Side-chain replacements in a minibinder against a DUF1842 domain-containing protein

The site on this DUF1842 domain-containing protein from Pseudomonadota is a face of β-strands and adjoining loops, where apolar side chains and exposed glycines lie among polar and charged groups. A binder must cover the apolar surface without stranding those groups. Every structure and outcome here is a computational prediction, not a measurement.

Target: MSDHPIGYYIVKLRGTFGTVMPGAPTLELSLGVNVANGAVTGTAEISQAIAPPNGNLHFPVHGHLFNPSIAHGLKLLVLEGQYVVSFPPPAIGSYLAHFNGAFILDDHWAGEGSYSYGNHRVGPVHVTRLAD

Starting binder, 81 residues in three helices: NDEEEDKFIDYISSTVTSEEDIEFLEALISLFDRMIRSLRDDEDESDDEDEVEDIRDLIDFFERLLRRLRRLLRRLIRRLS

The two are predicted to dock like this:
């Protein structure tokens, strides 16, 4: 029997950027965490009020949760993912854009982070846990 | 602990590989710097000796991570130049 608790849990997070500009993106994460090894899988949704070619994005993510100090309850969450972007007409085809995110969170899954998707950079991002 | 620190740094190193990742890594460094500053404020405000020692240990941990992240940033910039 493993010494680690048997378990897998879901956490939902929202990342907001205190905006200087209208239409700042909002990140929503639905993450499953493997308690035994800290592996994380889930989905990301990035929404913007004004985002011409990129609208709302929805894509899978994966990463890891690191616990550098269990006594202080700190979490380091790192995520990456990819999503497809179609070239606007008359061009034909598509390419993969990349998402990267990193977050420093407390025992309540609240804290700060930074993420990027494609050529967009978002940070500092305020993170809170969403109710089930 | 040292194993979790190494795993984190290795993960970041494998993730940040291109010129556009420079800004992401700089943003991450800024986040750790703000965390350290916040912890130093907490240290100054606490009158619990055990709490102060715990805060100092955490500051030392984040300062080590910050130095390693800055090293990664310099290597990335050099590699891409």
């Amino acid at each position: 029997m493993s010494d680690h608790p048997i378990g897998y849990y879901i956490v939902k997070l929202r990342g907001t950027f205190g905006t200087v500009m209208p239409g700042a993106p909002t990140l929503e994460l639905s993450l499953g965490v493997n308690v035994a090894n800290g592996a994380v899988t889930g989905t990301a949704e990035i929404s913007q009020a004004i985002a011409p070619p990129n609208g709302n994005l929805h894509f899978p993510v994966h990463g890891h949760l690191f616990n550098p100090s269990i006594a202080h309850g700190l979490k380091l969450l790192v995520l990456e993912g990819q999503y497809v972007v179609s070239f606007p007409p008359p061009a034909i085809g598509s390419y993969l854009a990349h998402f990267n995110g990193a977050f420093i969170l407390d025992d309540h899954w609240a804290g700060e982070g930074s993420y990027s998707y494609g050529n967009h950079r978002v940070g500092p991002v305020h993170v809170t846990r969403l109710a089930d | 602990n040292d194993e979790e620190e190494d795993k984190f740094i290795d993960y970041i190193s494998s993730t940040v590989t291109s010129e556009e990742d420079i800004e992401f890594l700089e943003a991450l460094i800024s986040l750790f710097d703000r965390m350290i500053r916040s912890l130093r404020d907490d240290e100054d405000e606490s009158d619990d000796e055990d709490e102060v020692e715990d805060i100092r240990d955490l500051i030392d941990f984040f300062e080590r991570l910050l130095r390693r992240l800055r090293r990664l940033l310099r290597r990335l910039i050099r590699r891409l130049s």

Each round modifies the best design so far, called the baseline. Replacements always refer to the binder.

Round 1. p.Val16Gln alters the loop after helix 1, where valine has no steady target contact. Compared with the baseline, this binder shows a predicted gain in affinity. Gln16 hydrogen-bonds to target Asn100, probably because its longer, amide-tipped side chain reaches a polar partner that valine cannot use. The replacement is carried forward.

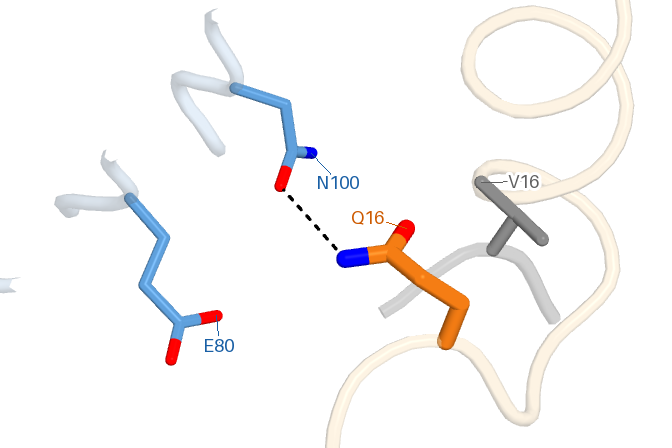
p.Val16Gln near target Glu80 and Asn100, with the old side chain gray, the new one orange and target residues blue. Each close-up shows one of several predicted models, with close polar atoms joined by dashes; only those that persist from model to model count as bonds in the text.

Round 2. p.Tyr11Pro/p.Ile12Leu/p.Leu65Ile alters helices 1 and 3. Tyr11 lies across target Gly63, His64, Phe66 and Val78, while Ile12 and Leu65 graze target Val78 and Leu76, respectively. The change seems to hurt predicted binding badly. No reliable pose emerges. Proline is the likeliest cause, since it removes a broad ring and disrupts helical hydrogen bonding, but its effect is not isolated.

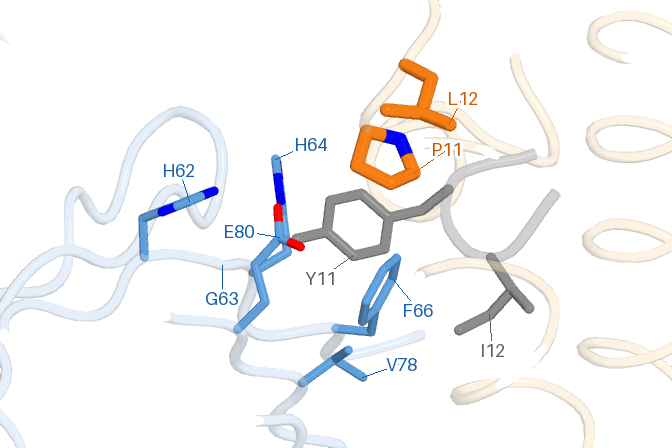
p.Tyr11Pro/p.Ile12Leu beside target Gly63, His64, Phe66 and Val78.

Round 3. p.Lys7Glu reverses a charge in helix 1, where lysine rests against target Phe66. It yields a looser predicted binder. Glu7 still touches Phe66, so the contacts alone do not explain the loss. An aromatic ring may prefer lysine's long, positively charged chain to a carboxylate.

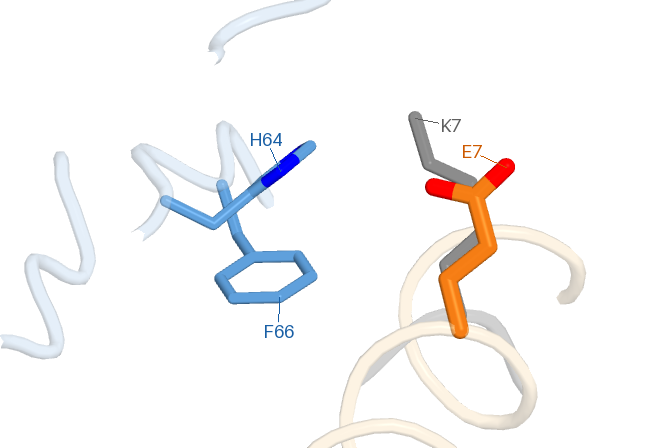
p.Lys7Glu beside target His64 and Phe66.

Round 4. p.Glu26Gln/p.Leu31Phe/p.Arg34Lys alters helix 2. Glu26 has no steady partner, Leu31 covers target Ala102, Ile104, Glu112 and Gly113, and Arg34 forms a salt bridge with target Glu112. Against the baseline, the variant shows a large predicted loss of affinity. Phe31 no longer touches Ala102, Lys34 only brushes target Pro124, and both the salt bridge and the hydrogen bond from binder Gln16 disappear. A poorly fitting ring, a shorter cation or both could be responsible.

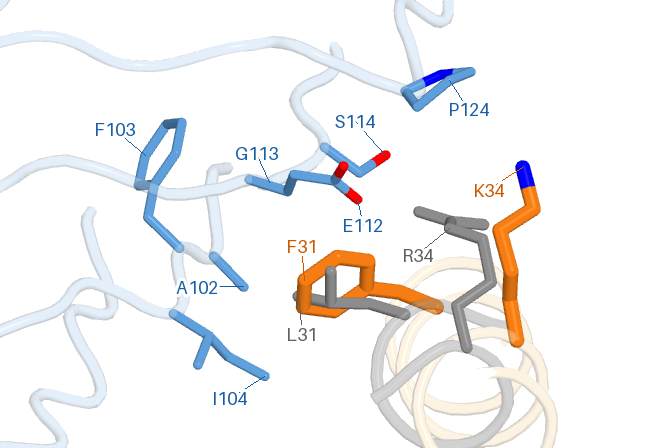
p.Leu31Phe/p.Arg34Lys near target Ala102, Ile104, Glu112 and Pro124.

Round 5. p.Phe24Tyr/p.Glu26Asp/p.Ala27Thr also falls in helix 2. Phe24 sits on target Asn100, Gly101 and Ala102, Glu26 is unengaged, and Ala27 skims target Ser114 and Arg121. The change appears very damaging to predicted binding. The variant has no dependable pose. A buried hydroxyl at 24 or a branched side chain at 27 might prevent the helix from lying close to the strands.

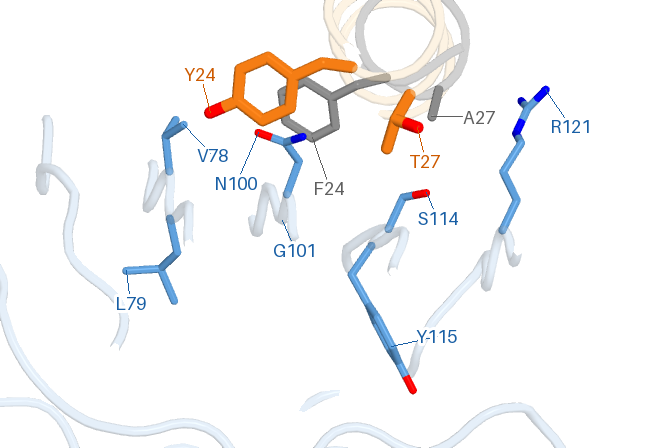
p.Phe24Tyr/p.Ala27Thr, laid onto the baseline pose, near target Asn100, Gly101, Ser114 and Arg121.

Round 6. p.Phe8Met/p.Leu31Arg/p.Phe61Met involves all three helices. Phe8 contacts target Phe66, Leu76 and Val78, Leu31 covers the patch around target Ile104, and Phe61 meets target Pro68. The set yields a far looser predicted binder. Its placement is uncertain. Putting a charge on a largely apolar patch is plausibly costly, though the lost aromatic rings may matter as much.

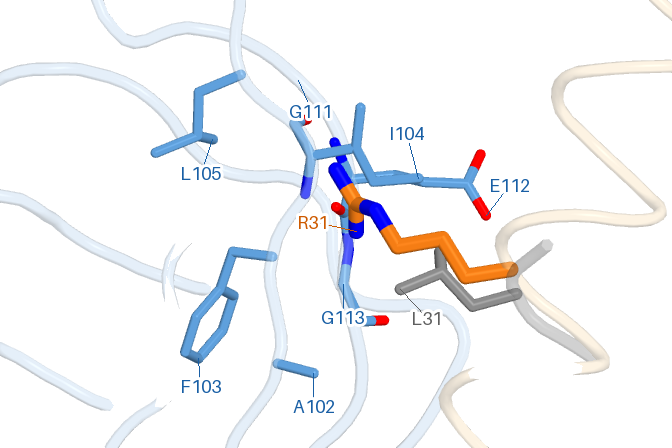
p.Leu31Arg, laid onto the baseline pose, near target Ala102, Ile104, Glu112 and Gly113.

Round 7. p.Glu26Gln, on its own, neutralizes a helix 2 residue with no lasting target contact. Relative to the baseline, predicted affinity is essentially unchanged. Gln26 is equally unengaged, which points to positions 31 and 34 as the source of the loss in round 4. The baseline keeps glutamate.

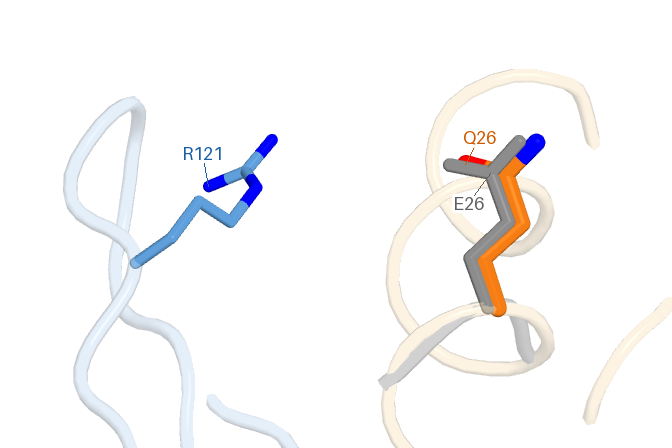
p.Glu26Gln with target Arg121.

Round 8. p.Phe24Met removes the helix 2 ring covering target Asn100, Gly101 and Ala102. The change seems to hurt predicted binding. Of these partners Met24 keeps only Asn100, and binder Phe8 loses target Val78. Glycine leaves the strand's backbone exposed, and a flat ring probably covers it better than a flexible chain does.

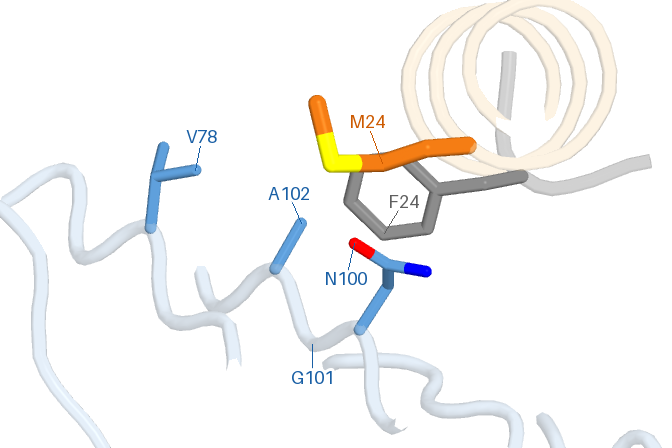
p.Phe24Met beside target Val78, Asn100, Gly101 and Ala102.

Round 9. p.Glu4Thr shortens a helix 1 residue that touches target Phe66 and Asn67 and hydrogen-bonds to the Asn67 backbone. It yields a binder predicted to be about equivalent to the baseline, and is not retained. Thr4 only grazes target Phe66, Asn67 and Pro68, so the hydrogen bond appears dispensable.

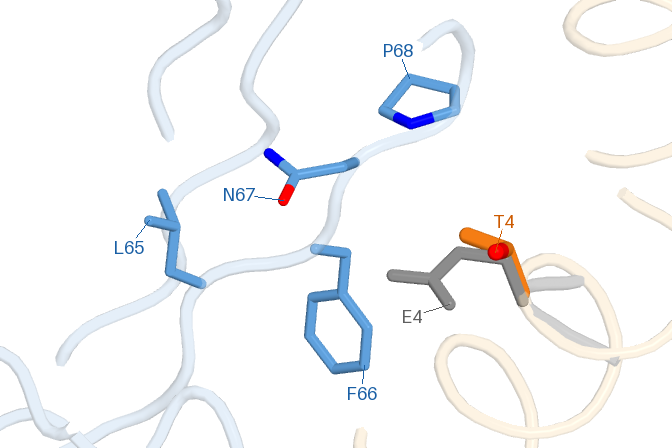
p.Glu4Thr beside target Phe66, Asn67 and Pro68.

Round 10. p.Glu20Ala/p.Arg34Pro/p.Phe62Met alters helices 2 and 3. Glu20 has no steady partner in this baseline, Arg34 pairs with target Glu112, and Phe62 touches target Ile104. By comparison, the variant shows a predicted loss of affinity. None of the new residues holds a target contact, and the hydrogen bond from binder Gln16 goes too. The missing salt bridge, the missing ring and a proline within the helix could each contribute.

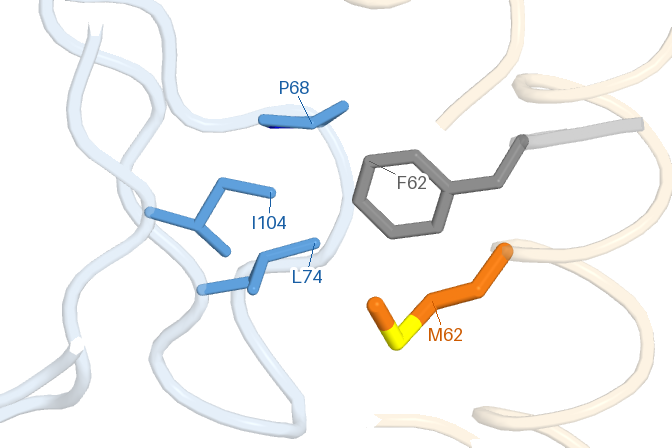
p.Phe62Met near target Pro68, Leu74 and Ile104.

Round 11. p.Glu4Ile/p.Arg34Phe/p.Ile55Met changes one residue per helix. Glu4 meets target Phe66 and Asn67, Arg34 pairs with target Glu112, and Ile55 brushes target His72. The change seems to hurt predicted binding severely. Ile4 lies against target Phe66 and Pro68 without a hydrogen bond, Phe34 scarcely reaches Glu112, and Met55 stays marginal. Since round 9 tolerates losing that hydrogen bond, the broken salt bridge is a likelier cause, though isoleucine's shape may also count.

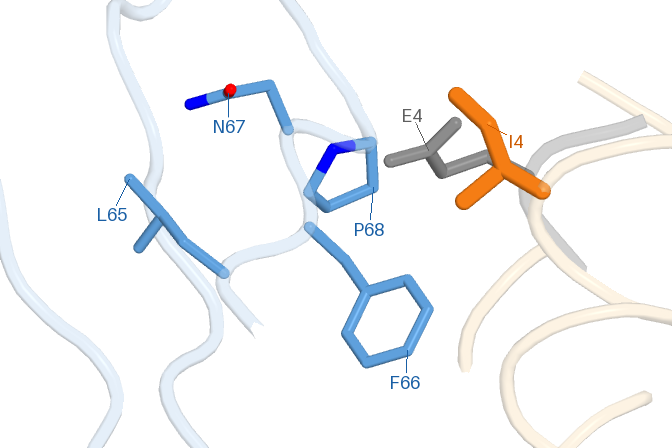
p.Glu4Ile beside target Phe66, Asn67 and Pro68.

Round 12. p.Asn1Met/p.Tyr11Thr/p.Phe62Ile alters the N-terminus and helices 1 and 3. Asn1 grazes target Pro68, Tyr11 spans target Gly63, His64, Phe66 and Val78, and Phe62 meets target Ile104. The combination yields a much looser predicted binder. No trustworthy pose is found. As in round 2, Tyr11 is gone, suggesting that its broad ring matters, although the loss of Phe62 confounds this reading.

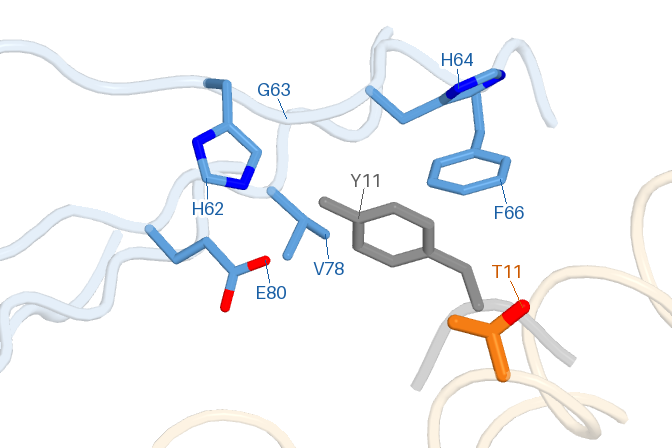
p.Tyr11Thr, laid onto the baseline pose, near target Gly63, His64, Phe66 and Val78.

Round 13. p.Glu4Phe puts a ring in place of the helix 1 glutamate beside target Phe66 and Asn67. Compared with the baseline, this binder shows a large predicted loss of affinity. Phe4 touches Asn67 alone. Threonine manages without the hydrogen bond, so the likely trouble is rigid bulk that this edge of the site cannot accommodate.

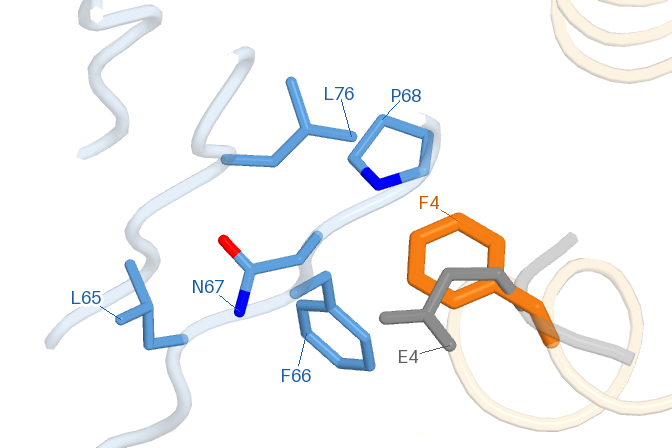
p.Glu4Phe beside target Phe66, Asn67 and Pro68.

Round 14. p.Glu19Pro/p.Glu23Ile/p.Ala27Gly alters the first part of helix 2. Glu19 has no steady partner, Glu23 grazes target Arg121, and Ala27 skims target Ser114 and Arg121. The change seems to help predicted binding. Ile23 settles against target Asn119 and Arg121, Pro19 stays unengaged, Gly27 remains marginal, and binder Glu20 gains target His98. Isoleucine may suit the arginine's aliphatic stem, proline often fits a helix's first turn, and glycine may allow a closer approach. Their effects cannot be separated, and all three enter the baseline.

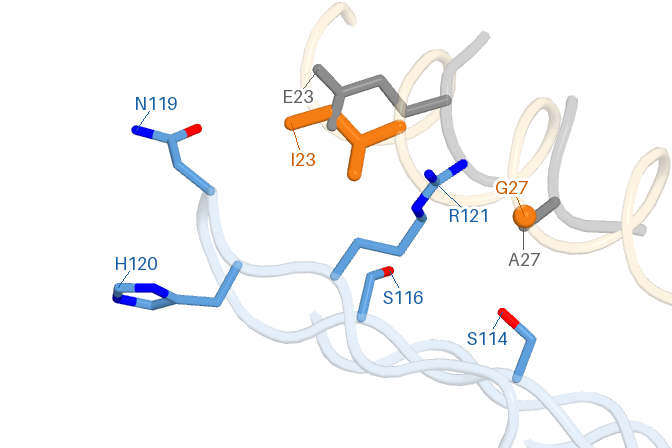
p.Glu23Ile/p.Ala27Gly near target Ser114, Asn119 and Arg121.

Round 15. p.Phe8Trp/p.Phe24Tyr/p.Leu28Phe enlarges side chains in helices 1 and 2. Phe8 contacts target Phe66, Leu76 and Val78, Phe24 covers target Asn100, Gly101 and Ala102, and Leu28 brushes target Ala102 and Ser114. The set yields a far looser predicted binder. It cannot be placed with confidence. Overcrowding is plausible, and Tyr24, shared with round 5, is a suspect but is never tested alone.

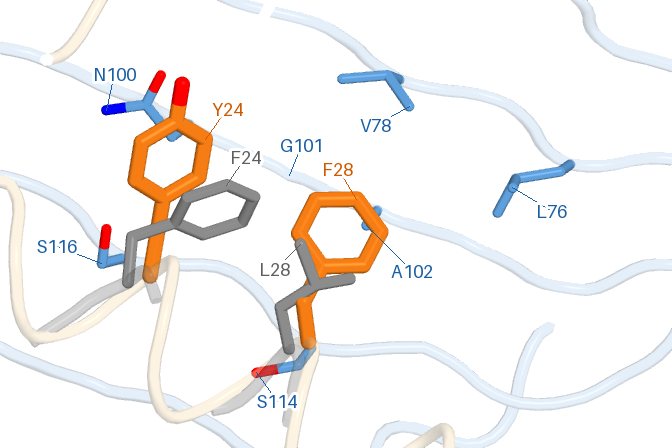
p.Phe24Tyr/p.Leu28Phe, laid onto the baseline pose, near target Asn100, Gly101, Ala102 and Ser114.

Round 16. p.Gln16His/p.Phe24Leu/p.Phe32Tyr alters the loop and helix 2. Gln16 hydrogen-bonds to target Asn100, Phe24 covers target Asn100, Gly101 and Ala102, and Phe32 meets target Leu76 and Ile104. Against the baseline, predicted affinity falls sharply. His16 bonds to target Glu80 instead, Leu24 touches target Val78 and Asn100 but leaves Gly101 and Ala102, and Tyr32 keeps the same partners. The lost coverage echoes round 8, though the redirected bond and a hydroxyl among apolar groups may add to the cost.

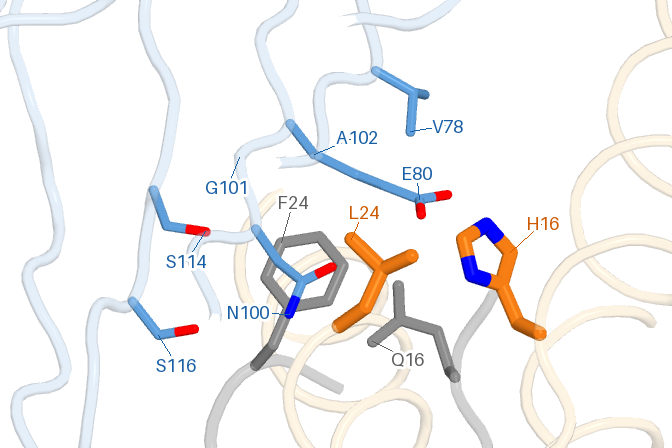
p.Gln16His/p.Phe24Leu near target Val78, Glu80, Asn100 and Gly101.

Round 17. p.Glu4Met replaces the helix 1 glutamate that touches target Phe66 and bonds to the Asn67 backbone. The change seems to do little to predicted binding, and the baseline stands. Met4 lies along target Phe66, Asn67 and Pro68 without that bond. Its flexible chain presumably adapts where phenylalanine cannot.

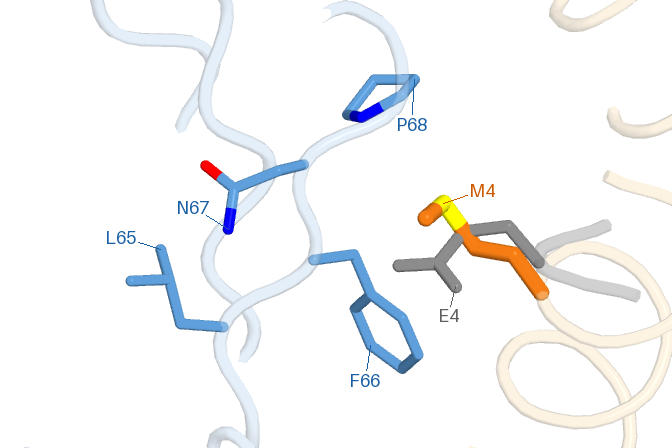
p.Glu4Met beside target Phe66, Asn67 and Pro68.

The best design is the round 14 baseline, carrying p.Val16Gln/p.Glu19Pro/p.Glu23Ile/p.Ala27Gly. It is predicted to bind far better than the starting design, with a confidently modelled interface.

Final binder: NDEEEDKFIDYISSTQTSPEDIIFLEGLISLFDRMIRSLRDDEDESDDEDEVEDIRDLIDFFERLLRRLRRLLRRLIRRLS

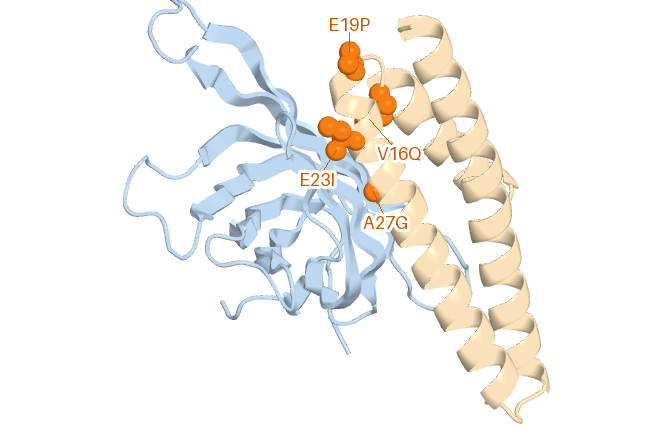
The final complex, with the target pale blue, the binder pale orange and side chains that differ from the start as orange spheres.

The predictions favor keeping the binder's apolar center: Phe8 and Tyr11 over target Phe66 and Val78, Phe24 over target Gly101 and its neighbors, and Leu31, Phe32 and Phe62 around target Ile104. Binder Leu58 and Phe61 cover the loop at target Pro68. Among these, only Phe24 is tested alone, and phenylalanine is preferred to methionine there.

Around that center, the predictions favor binder Gln16 reaching target Asn100, lysine over glutamate at 7 beside target Phe66, and Arg34 paired with target Glu112, though the evidence for Arg34 comes from combined replacements. Binder Pro19, Ile23 and Gly27 are favored as a set, with Ile23 against target Asn119 and Arg121. Position 26 accepts glutamine, and position 4 accepts threonine or methionine but not phenylalanine. The predictions also discourage combinations that enlarge or charge the central side chains, strip away their rings, or place proline in the middle of a helix.